Nanobody variants against a bacterial transposase

The surface covered by this nanobody lay on a bacterial transposase, mostly across helices and loops, where hydrophobic side chains sat among charged ones. All structures and binding outcomes here were computed rather than measured.

The target sequence: MSYQIITQMVYNAHTHQIETWQHSNNVWPRIDHFRALDVRTDEQLFRFITLVAEGLWQTRKWHKEFETLFREYPELRMDSYRDELRGKSWPEYCAIRRKYKELAWSKCGEIAARFRQLVKIRLEEK

The starting nanobody: EVQLVESGGGLVQPGGSLTLSCAASGSISFFVAMAWYRQAPGKKRELVAGIDFLGSTSYMDSVKGRFTISRDNAKNSVYLQMNSLRAEDTAVYYCAALQLRGGQLKDYWGQGTLVTVSS

Modelled complex:
């Protein structure tokens, strides 16, 4: 069995709350619920980006702006360091995960600003 | 399903002013950016002004200081205040919005509103 249980923070458009969810491979439909009232800052945008990155994507439903962002910031995606996680004890596994989460958070403003720049480029390409 | 509806176009004299409005409707209403484009007959469509969810704005050079984009997130609306209008501003103006939806950006376009600047 190849399923993993993951814990994510997800914005629920029906309740207007950020929720902590445990998910199997089918987390997709709920991460799509996103309301303007909950994303007002670069930190909140970064949190949403991390939820997208931590989802298990079996199809390529996120397109070039997210693909560009995740290529530039591989620390956002667990798949980018999965080989480092292989065979580790639970404490070592958690330490590696914490390292990359801290690295991504140290770039919170940079990552959010880059995403906003990619949005601006998309507007200009129209 | 999101719909964008523009209003406020019309005929105005040179030096006059108009306010364009664009309201978004539908079941999902978060937009990371909204923008105004224009297209005159025989010309390429051009980005006039854009505004992101933080209120950061951008303008094409020829309208800077004359046009002001603003948004009202509670109403899911964007506005273009056009002052000191010139004949070269004559065009169909289109509202556009970029919706952040699950790992992608989705584009929505209005049908356009005509602005004619003429004596």
């Amino acid at each position: 069995m190849s399923y993993q249980i993951i814990t994510q923070m997800v914005y629920n458009a029906h309740t207007h709350q950020i929720e902590t969810w445990q998910h199997s491979n089918n987390v997709w439909p709920r991460i799509d619920h996103f309301r303007a009232l909950d994303v007002r800052t670069d930190e909140q945008l970064f949190r949403f980006i991390t939820l997208v990155a931590e989802g298990l994507w079996q199809t390529r439903k996120w397109h070039k702006e997210f693909e560009t962002l995740f290529r530039e910031y591989p620390e956002l995606r667990m798949d980018s360091y999965r080989d480092e996680l292989r065979g580790k004890s639970w404490p070592e596994y958690c330490a590696i995960r914490r390292k990359y989460k801290e690295l991504a958070w140290s770039k919170c403003g940079e990552i959010a600003a880059r995403f906003r720049q990619l949005v601006k480029i998309r507007l200009e390409e129209k | 399903e999101v719909q964008l509806v523009e209003s406020g176009g019309g005929l105005v004299q040179p030096g006059g002013s108009l306010t364009l409005s664009c309201a978004a409707s539908g079941s999902i209403s978060f937009f990371v950016a909204m923008a105004w484009y224009r297209q005159a007959p025989g010309k390429k469509r051009e980005l006039v002004a854009g505004i992101d969810f933080l209120g950061s704005t951008s303008y094409m050079d020829s309208v800077k200081g004359r046009f002001t984009i603003s948004r009202d997130n509670a109403k899911n609306s964007v506005y273009l205040q056009m002052n000191s209008l010139r004949a070269e501003d004559t065009a169909v103006y289109y509202c556009a919005a970029l919706q952040l939806r699950g790992g992608q950006l989705k584009d929505y376009w209005g049908q356009g509103t005509l602005v004619t600047v003429s004596s």

Residues were numbered sequentially along each chain, not by an antibody scheme. Each variant was made from the best design so far, the incumbent, and compared with it.

So, L105N versus the starting design: the variant was predicted to bind far more weakly. Leu105, in the binder's CDR3 loop, had rested against target Glu65 and Arg122, with a backbone hydrogen bond to the arginine. No reliable pose emerged with asparagine, which was perhaps too polar to cover the carbon stems of those charged side chains.

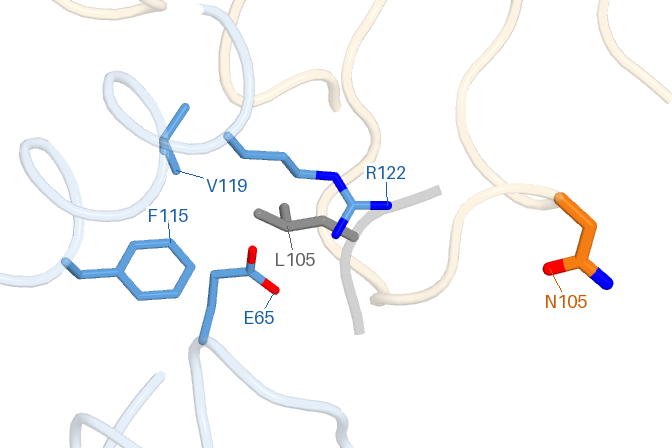
L105N is overlaid on the incumbent's pose near target Glu65 and Arg122, with the old side chain gray, the new one orange and target residues blue. Only one of the repeated predictions is pictured each time, with dashes for its possible hydrogen bonds; the text goes by what most predictions agree on, which may be fewer bonds.

The binder bearing D52Y+G102Y badly underperformed the incumbent in the predictions. Asp52 in CDR2 had formed a salt bridge with target Arg116, while Gly102 in CDR3 had only grazed target Asp32 and Phe48. The variant could not be placed with confidence, and either bulky ring might have crowded the interface.

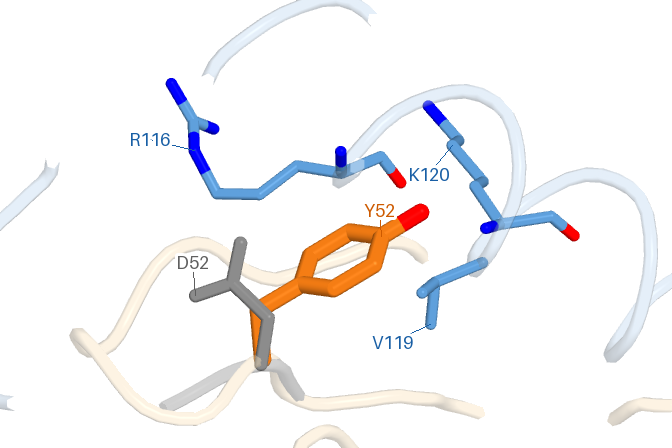
D52Y is superimposed on the incumbent's pose beside target Arg116, Val119 and Lys120.

For L100F+G102N, the computed verdict was destabilizing for binding. Leu100 in CDR3 had nestled among target Phe48, Phe66 and Phe115, an aromatic cluster well suited to a hydrophobic side chain. The new pose was uncertain, so a poorly fitting ring and the loss of glycine's flexibility both remained possible causes.

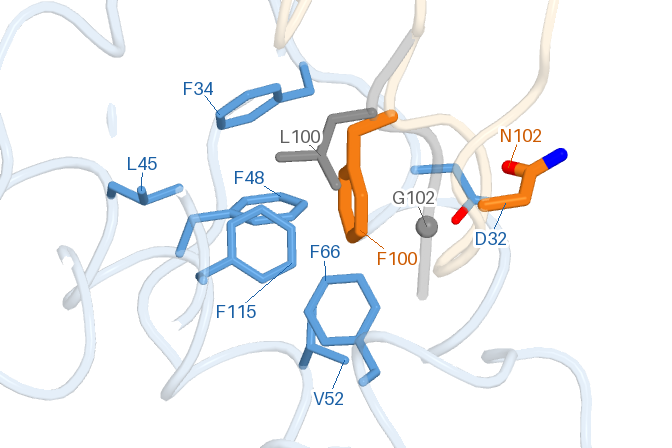
L100F+G102N is laid onto the incumbent's pose among target Phe34, Phe48, Phe66 and Phe115.

Introducing F30S gave a large improvement in predicted binding, and this variant became the incumbent. Phe30 in CDR1 had touched target Phe34, Ala36 and Val39, whereas serine kept only Ala36. Binder Asp52 also lost its salt bridge to target Arg116. Those losses did not explain the gain, although the ring may have been awkwardly seated.

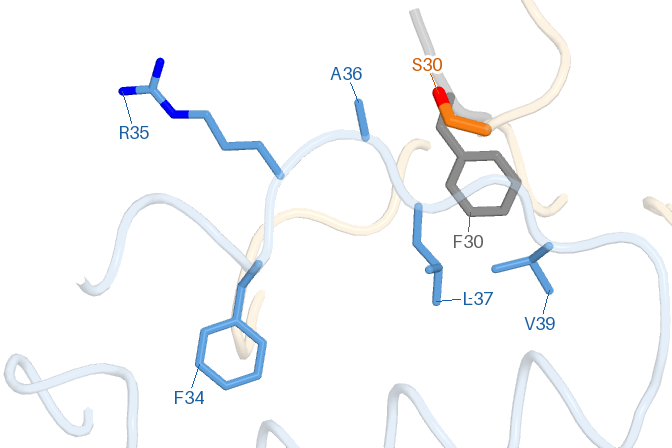
F30S is shown beside target Phe34, Ala36 and Val39.

With Q104F+L105F, the modelled complex seemed far more loosely bound. In CDR3, Gln104 had leaned on target His63. Binder Leu105 had contacted target Glu65, Phe115 and Arg122, with backbone hydrogen bonds to His63 and Arg122. Adjacent rings may have disturbed this close fit, but there was no dependable pose to inspect.

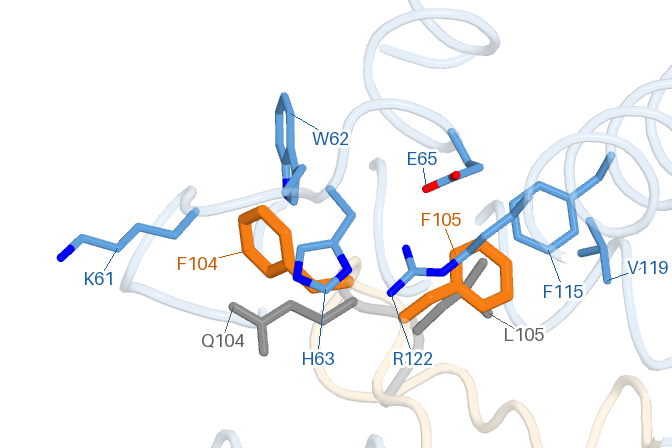
Q104F+L105F is overlaid on the incumbent's pose near target His63, Glu65, Phe115 and Arg122.

D52N was predicted to be strongly unfavorable for binding. By now binder Asp52 only brushed target Arg116, so direct contact hardly accounted for the drop, and the variant had no convincing pose. Since asparagine has a similar shape but no charge, a longer-range attraction to the arginine may have mattered.

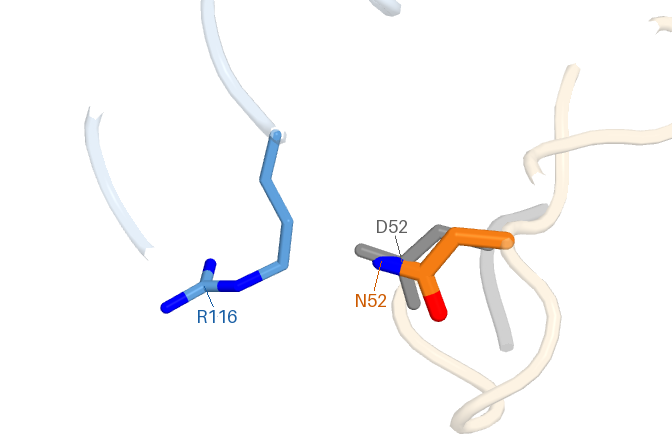
D52N is superimposed on the incumbent's pose next to target Arg116.

Set against the incumbent, G102R+D107Q was expected to bind much more weakly. Binder Gly102 had skimmed target Phe34, Phe48, Val52 and Phe66, while Asp107 in CDR3 had formed salt bridges with target Arg122 and Lys126. The pose was unresolved, but either placing a charge beside hydrophobic residues or removing the acid could have been costly.

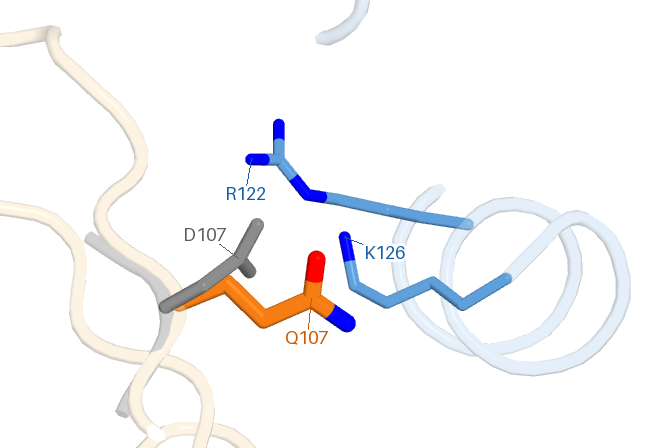
D107Q is laid onto the incumbent's pose beside target Arg122 and Lys126.

The binder bearing L54D fell far short of the incumbent in predicted binding. Leu54 in CDR2 had lain against target Arg116. Aspartate could in principle pair with that arginine, but no trustworthy pose appeared. Nonpolar contact may have been lost, and nearby target Asp42 might have repelled another acid.

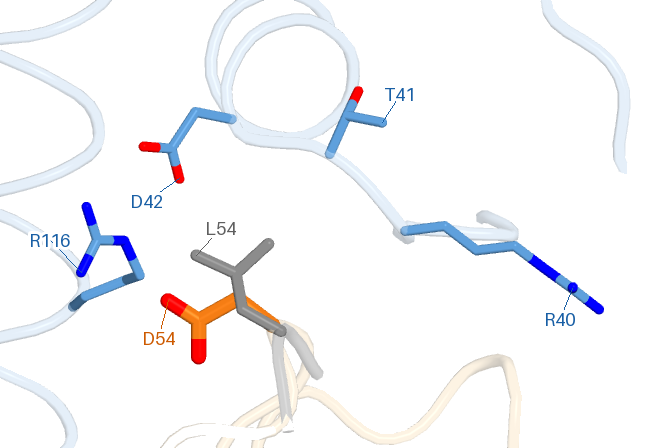
L54D is overlaid on the incumbent's pose near target Arg40, Thr41, Asp42 and Arg116.

For L105W, the computed verdict was strongly destabilizing. Tryptophan touched target His63, Glu65, Phe115, Val119 and Arg122 and hydrogen-bonded to Glu65, but leucine's backbone hydrogen bonds disappeared. The pose shifted, separating binder Ser30 from target Ala36 and binder Leu100 from target Phe115. The large ring apparently made room at the expense of other contacts.

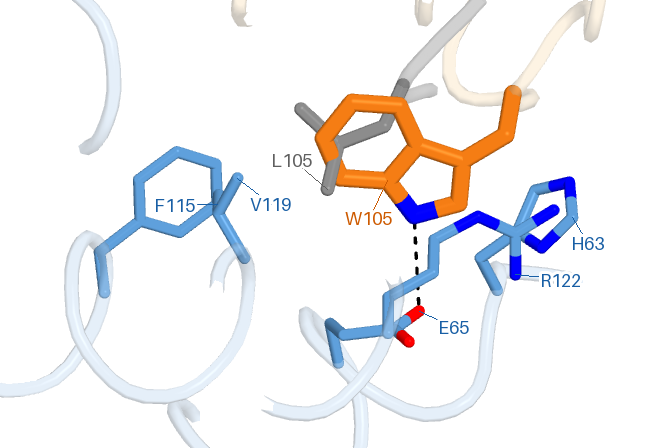
L105W is shown among target His63, Glu65, Phe115, Val119 and Arg122.

Introducing A33L brought a steep decline in predicted binding. Ala33 in CDR1 had only just reached target Val119 and Leu123. Leucine suited those neighbors chemically, yet gave no reliable pose, which suggested too little room for it.

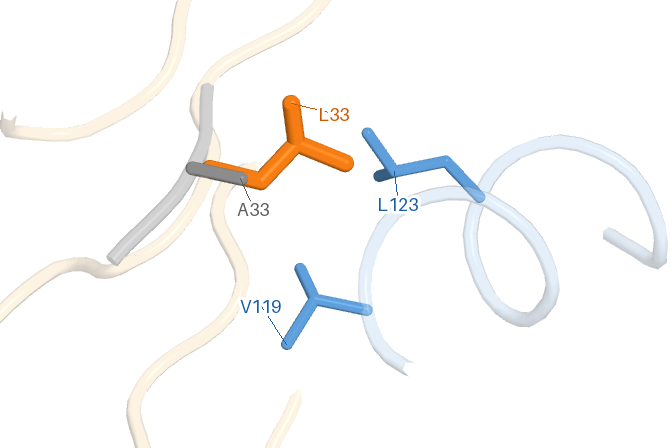
A33L is superimposed on the incumbent's pose beside target Val119 and Leu123.

With S30F+F31I, the modelled complex seemed more tightly bound, and both replacements were carried forward. Where binder Ser30 had touched only target Ala36, the restored phenylalanine lay among Tyr11, Ile18, Ala36, Leu37, Asp38, Val39 and Phe48, with a backbone hydrogen bond to Asp38. Binder position 31 made no lasting target contact before or after. Since Phe30 had reached less of this largely hydrophobic pocket at the start, Ile31 may have helped indirectly, letting CDR1 seat the ring better.

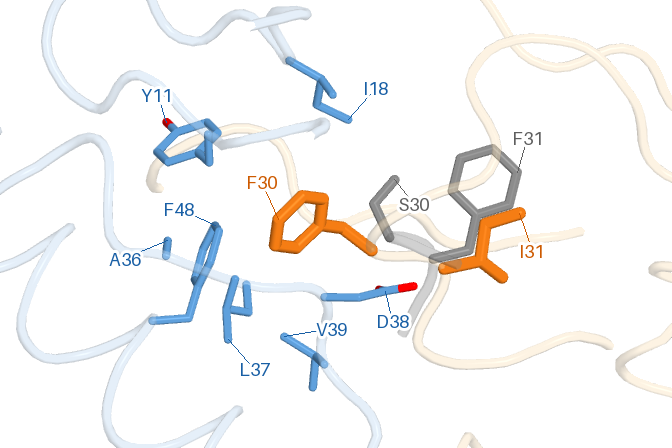
S30F+F31I is shown near target Tyr11, Ile18, Leu37, Val39 and Phe48.

F30K+F53Y was predicted to be highly unfavorable against the new incumbent. Binder Phe30 had occupied that pocket, and Phe53 in CDR2 had rested on target Val39, Arg40, Thr41, Leu45 and Arg116. Burying lysine's charge or tyrosine's hydroxyl might have been expensive, but the doubtful pose left the cause open.

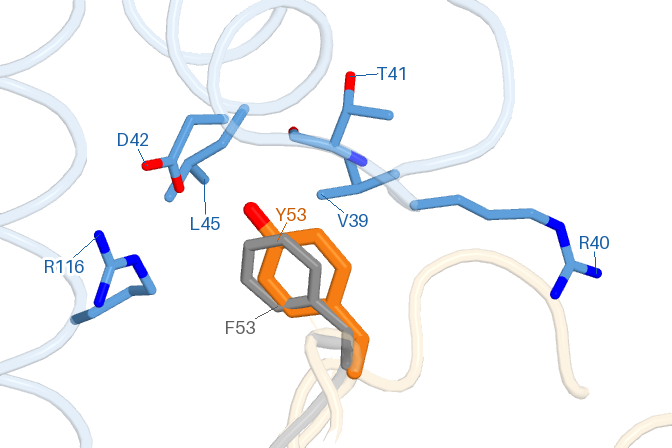
F53Y is laid onto the incumbent's pose among target Val39, Thr41, Leu45 and Arg116.

So, F30L+L100F versus the incumbent: the variant was computed to bind far more weakly. Binder Leu30 kept only target Phe48 from the pocket, while binder Phe100 retained target Phe48 and Phe66 but lost Phe115. Elsewhere, binder Leu54 gained target Arg40, but binder Phe53 and Leu105 stopped resting on target Thr41 and Arg122, respectively. Both replacements stayed hydrophobic, so shape probably mattered at one or both sites.

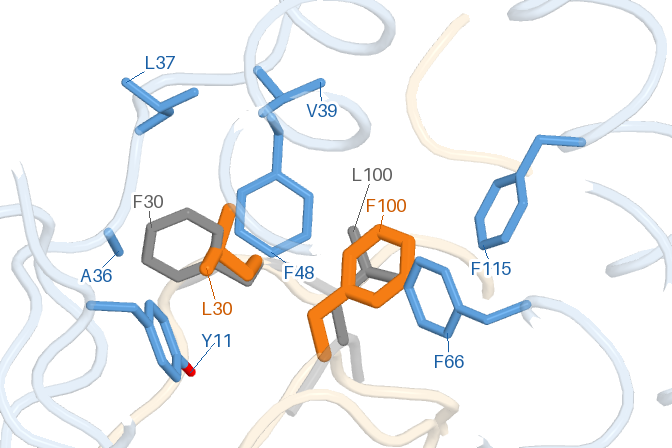
F30L+L100F is shown with target Tyr11, Val39, Phe48, Phe66 and Phe115.

The binder bearing D52L+L105I greatly underperformed the incumbent in the predictions. Binder Leu52 lacked aspartate's charge and made only glancing contact with target Arg116, Val119, Lys120 and Leu123. Binder Ile105 kept leucine's contacts with target Glu65 and Arg122 but lost the backbone hydrogen bond to His63. Either loss might have outweighed a closer contact between binder Ala33 and target Leu123.

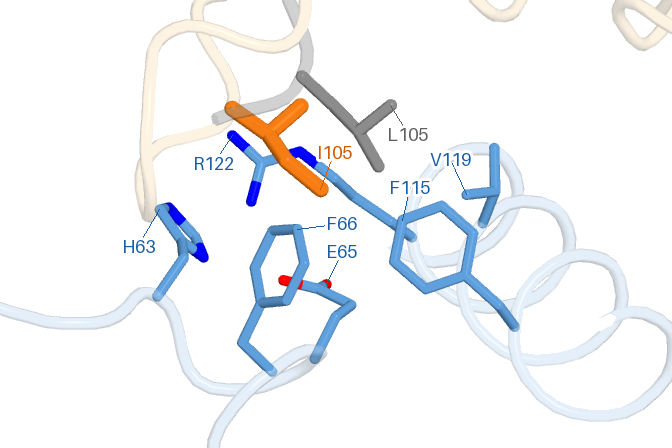
L105I is shown beside target His63, Glu65 and Arg122.

For F30I+L54W, the predicted verdict was destabilizing. Binder Ile30 kept only target Val39. Binder Trp54 reached beyond target Arg116 to Arg40, Leu45 and Val119, and hydrogen-bonded to the backbone of Val39. As the pose moved, binder Ala33 settled against target Leu123, but binder Phe53 lost target Thr41, Leu45 and Arg116. Tryptophan may have displaced its neighbor while isoleucine underfilled the pocket.

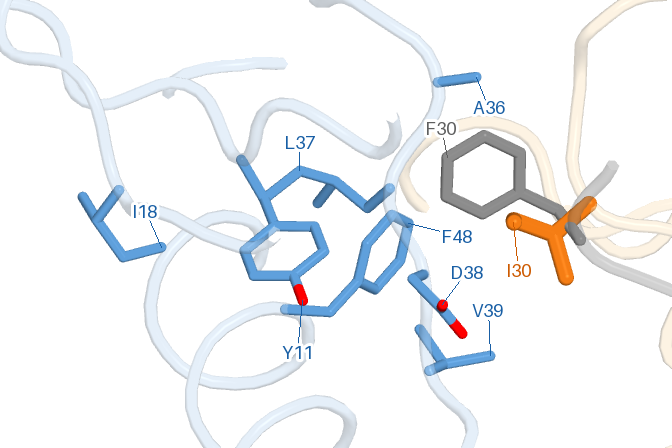
F30I is shown near target Tyr11, Ile18, Val39 and Phe48.

The best design overall was therefore the S30F+F31I variant: EVQLVESGGGLVQPGGSLTLSCAASGSISFIVAMAWYRQAPGKKRELVAGIDFLGSTSYMDSVKGRFTISRDNAKNSVYLQMNSLRAEDTAVYYCAALQLRGGQLKDYWGQGTLVTVSS

Because position 30 had returned to phenylalanine, it differed from the start only by F31I. It nevertheless ranked far above the start in predicted binding, with a confidently modelled interface.

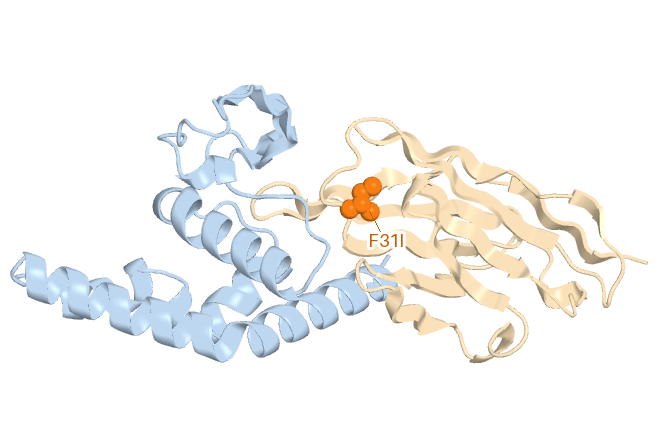
The whole final complex is shown with the target pale blue, the binder pale orange and the F31I side chain as orange spheres.

What the predictions favored against this target was a set of closely fitted hydrophobic side chains. On the binder, that meant phenylalanine at 30 for the pocket around target Tyr11 and Phe48, accompanied by isoleucine at 31. The favored design also kept Phe53 against target Val39 and Leu45, Leu54 against target Arg116, Leu100 in the aromatic cluster, and Leu105 with its backbone bonds to target His63 and Arg122. Acids at binder positions 52 and 107 faced target Arg116, Arg122 and Lys126. Binder Val32, Tyr37, Leu47, Leu98 and Trp109 covered the target's C-terminal end but were never varied.

The predictions argued against neutralizing Asp52, putting an acid at 54, enlarging Ala33 to leucine, or making position 105 polar or bulky. Larger residues at 100, 102 and 104, tyrosine at 53, tryptophan at 54 and loss of the acid at 107 also fared poorly, though only in paired replacements, so those cautions were less certain.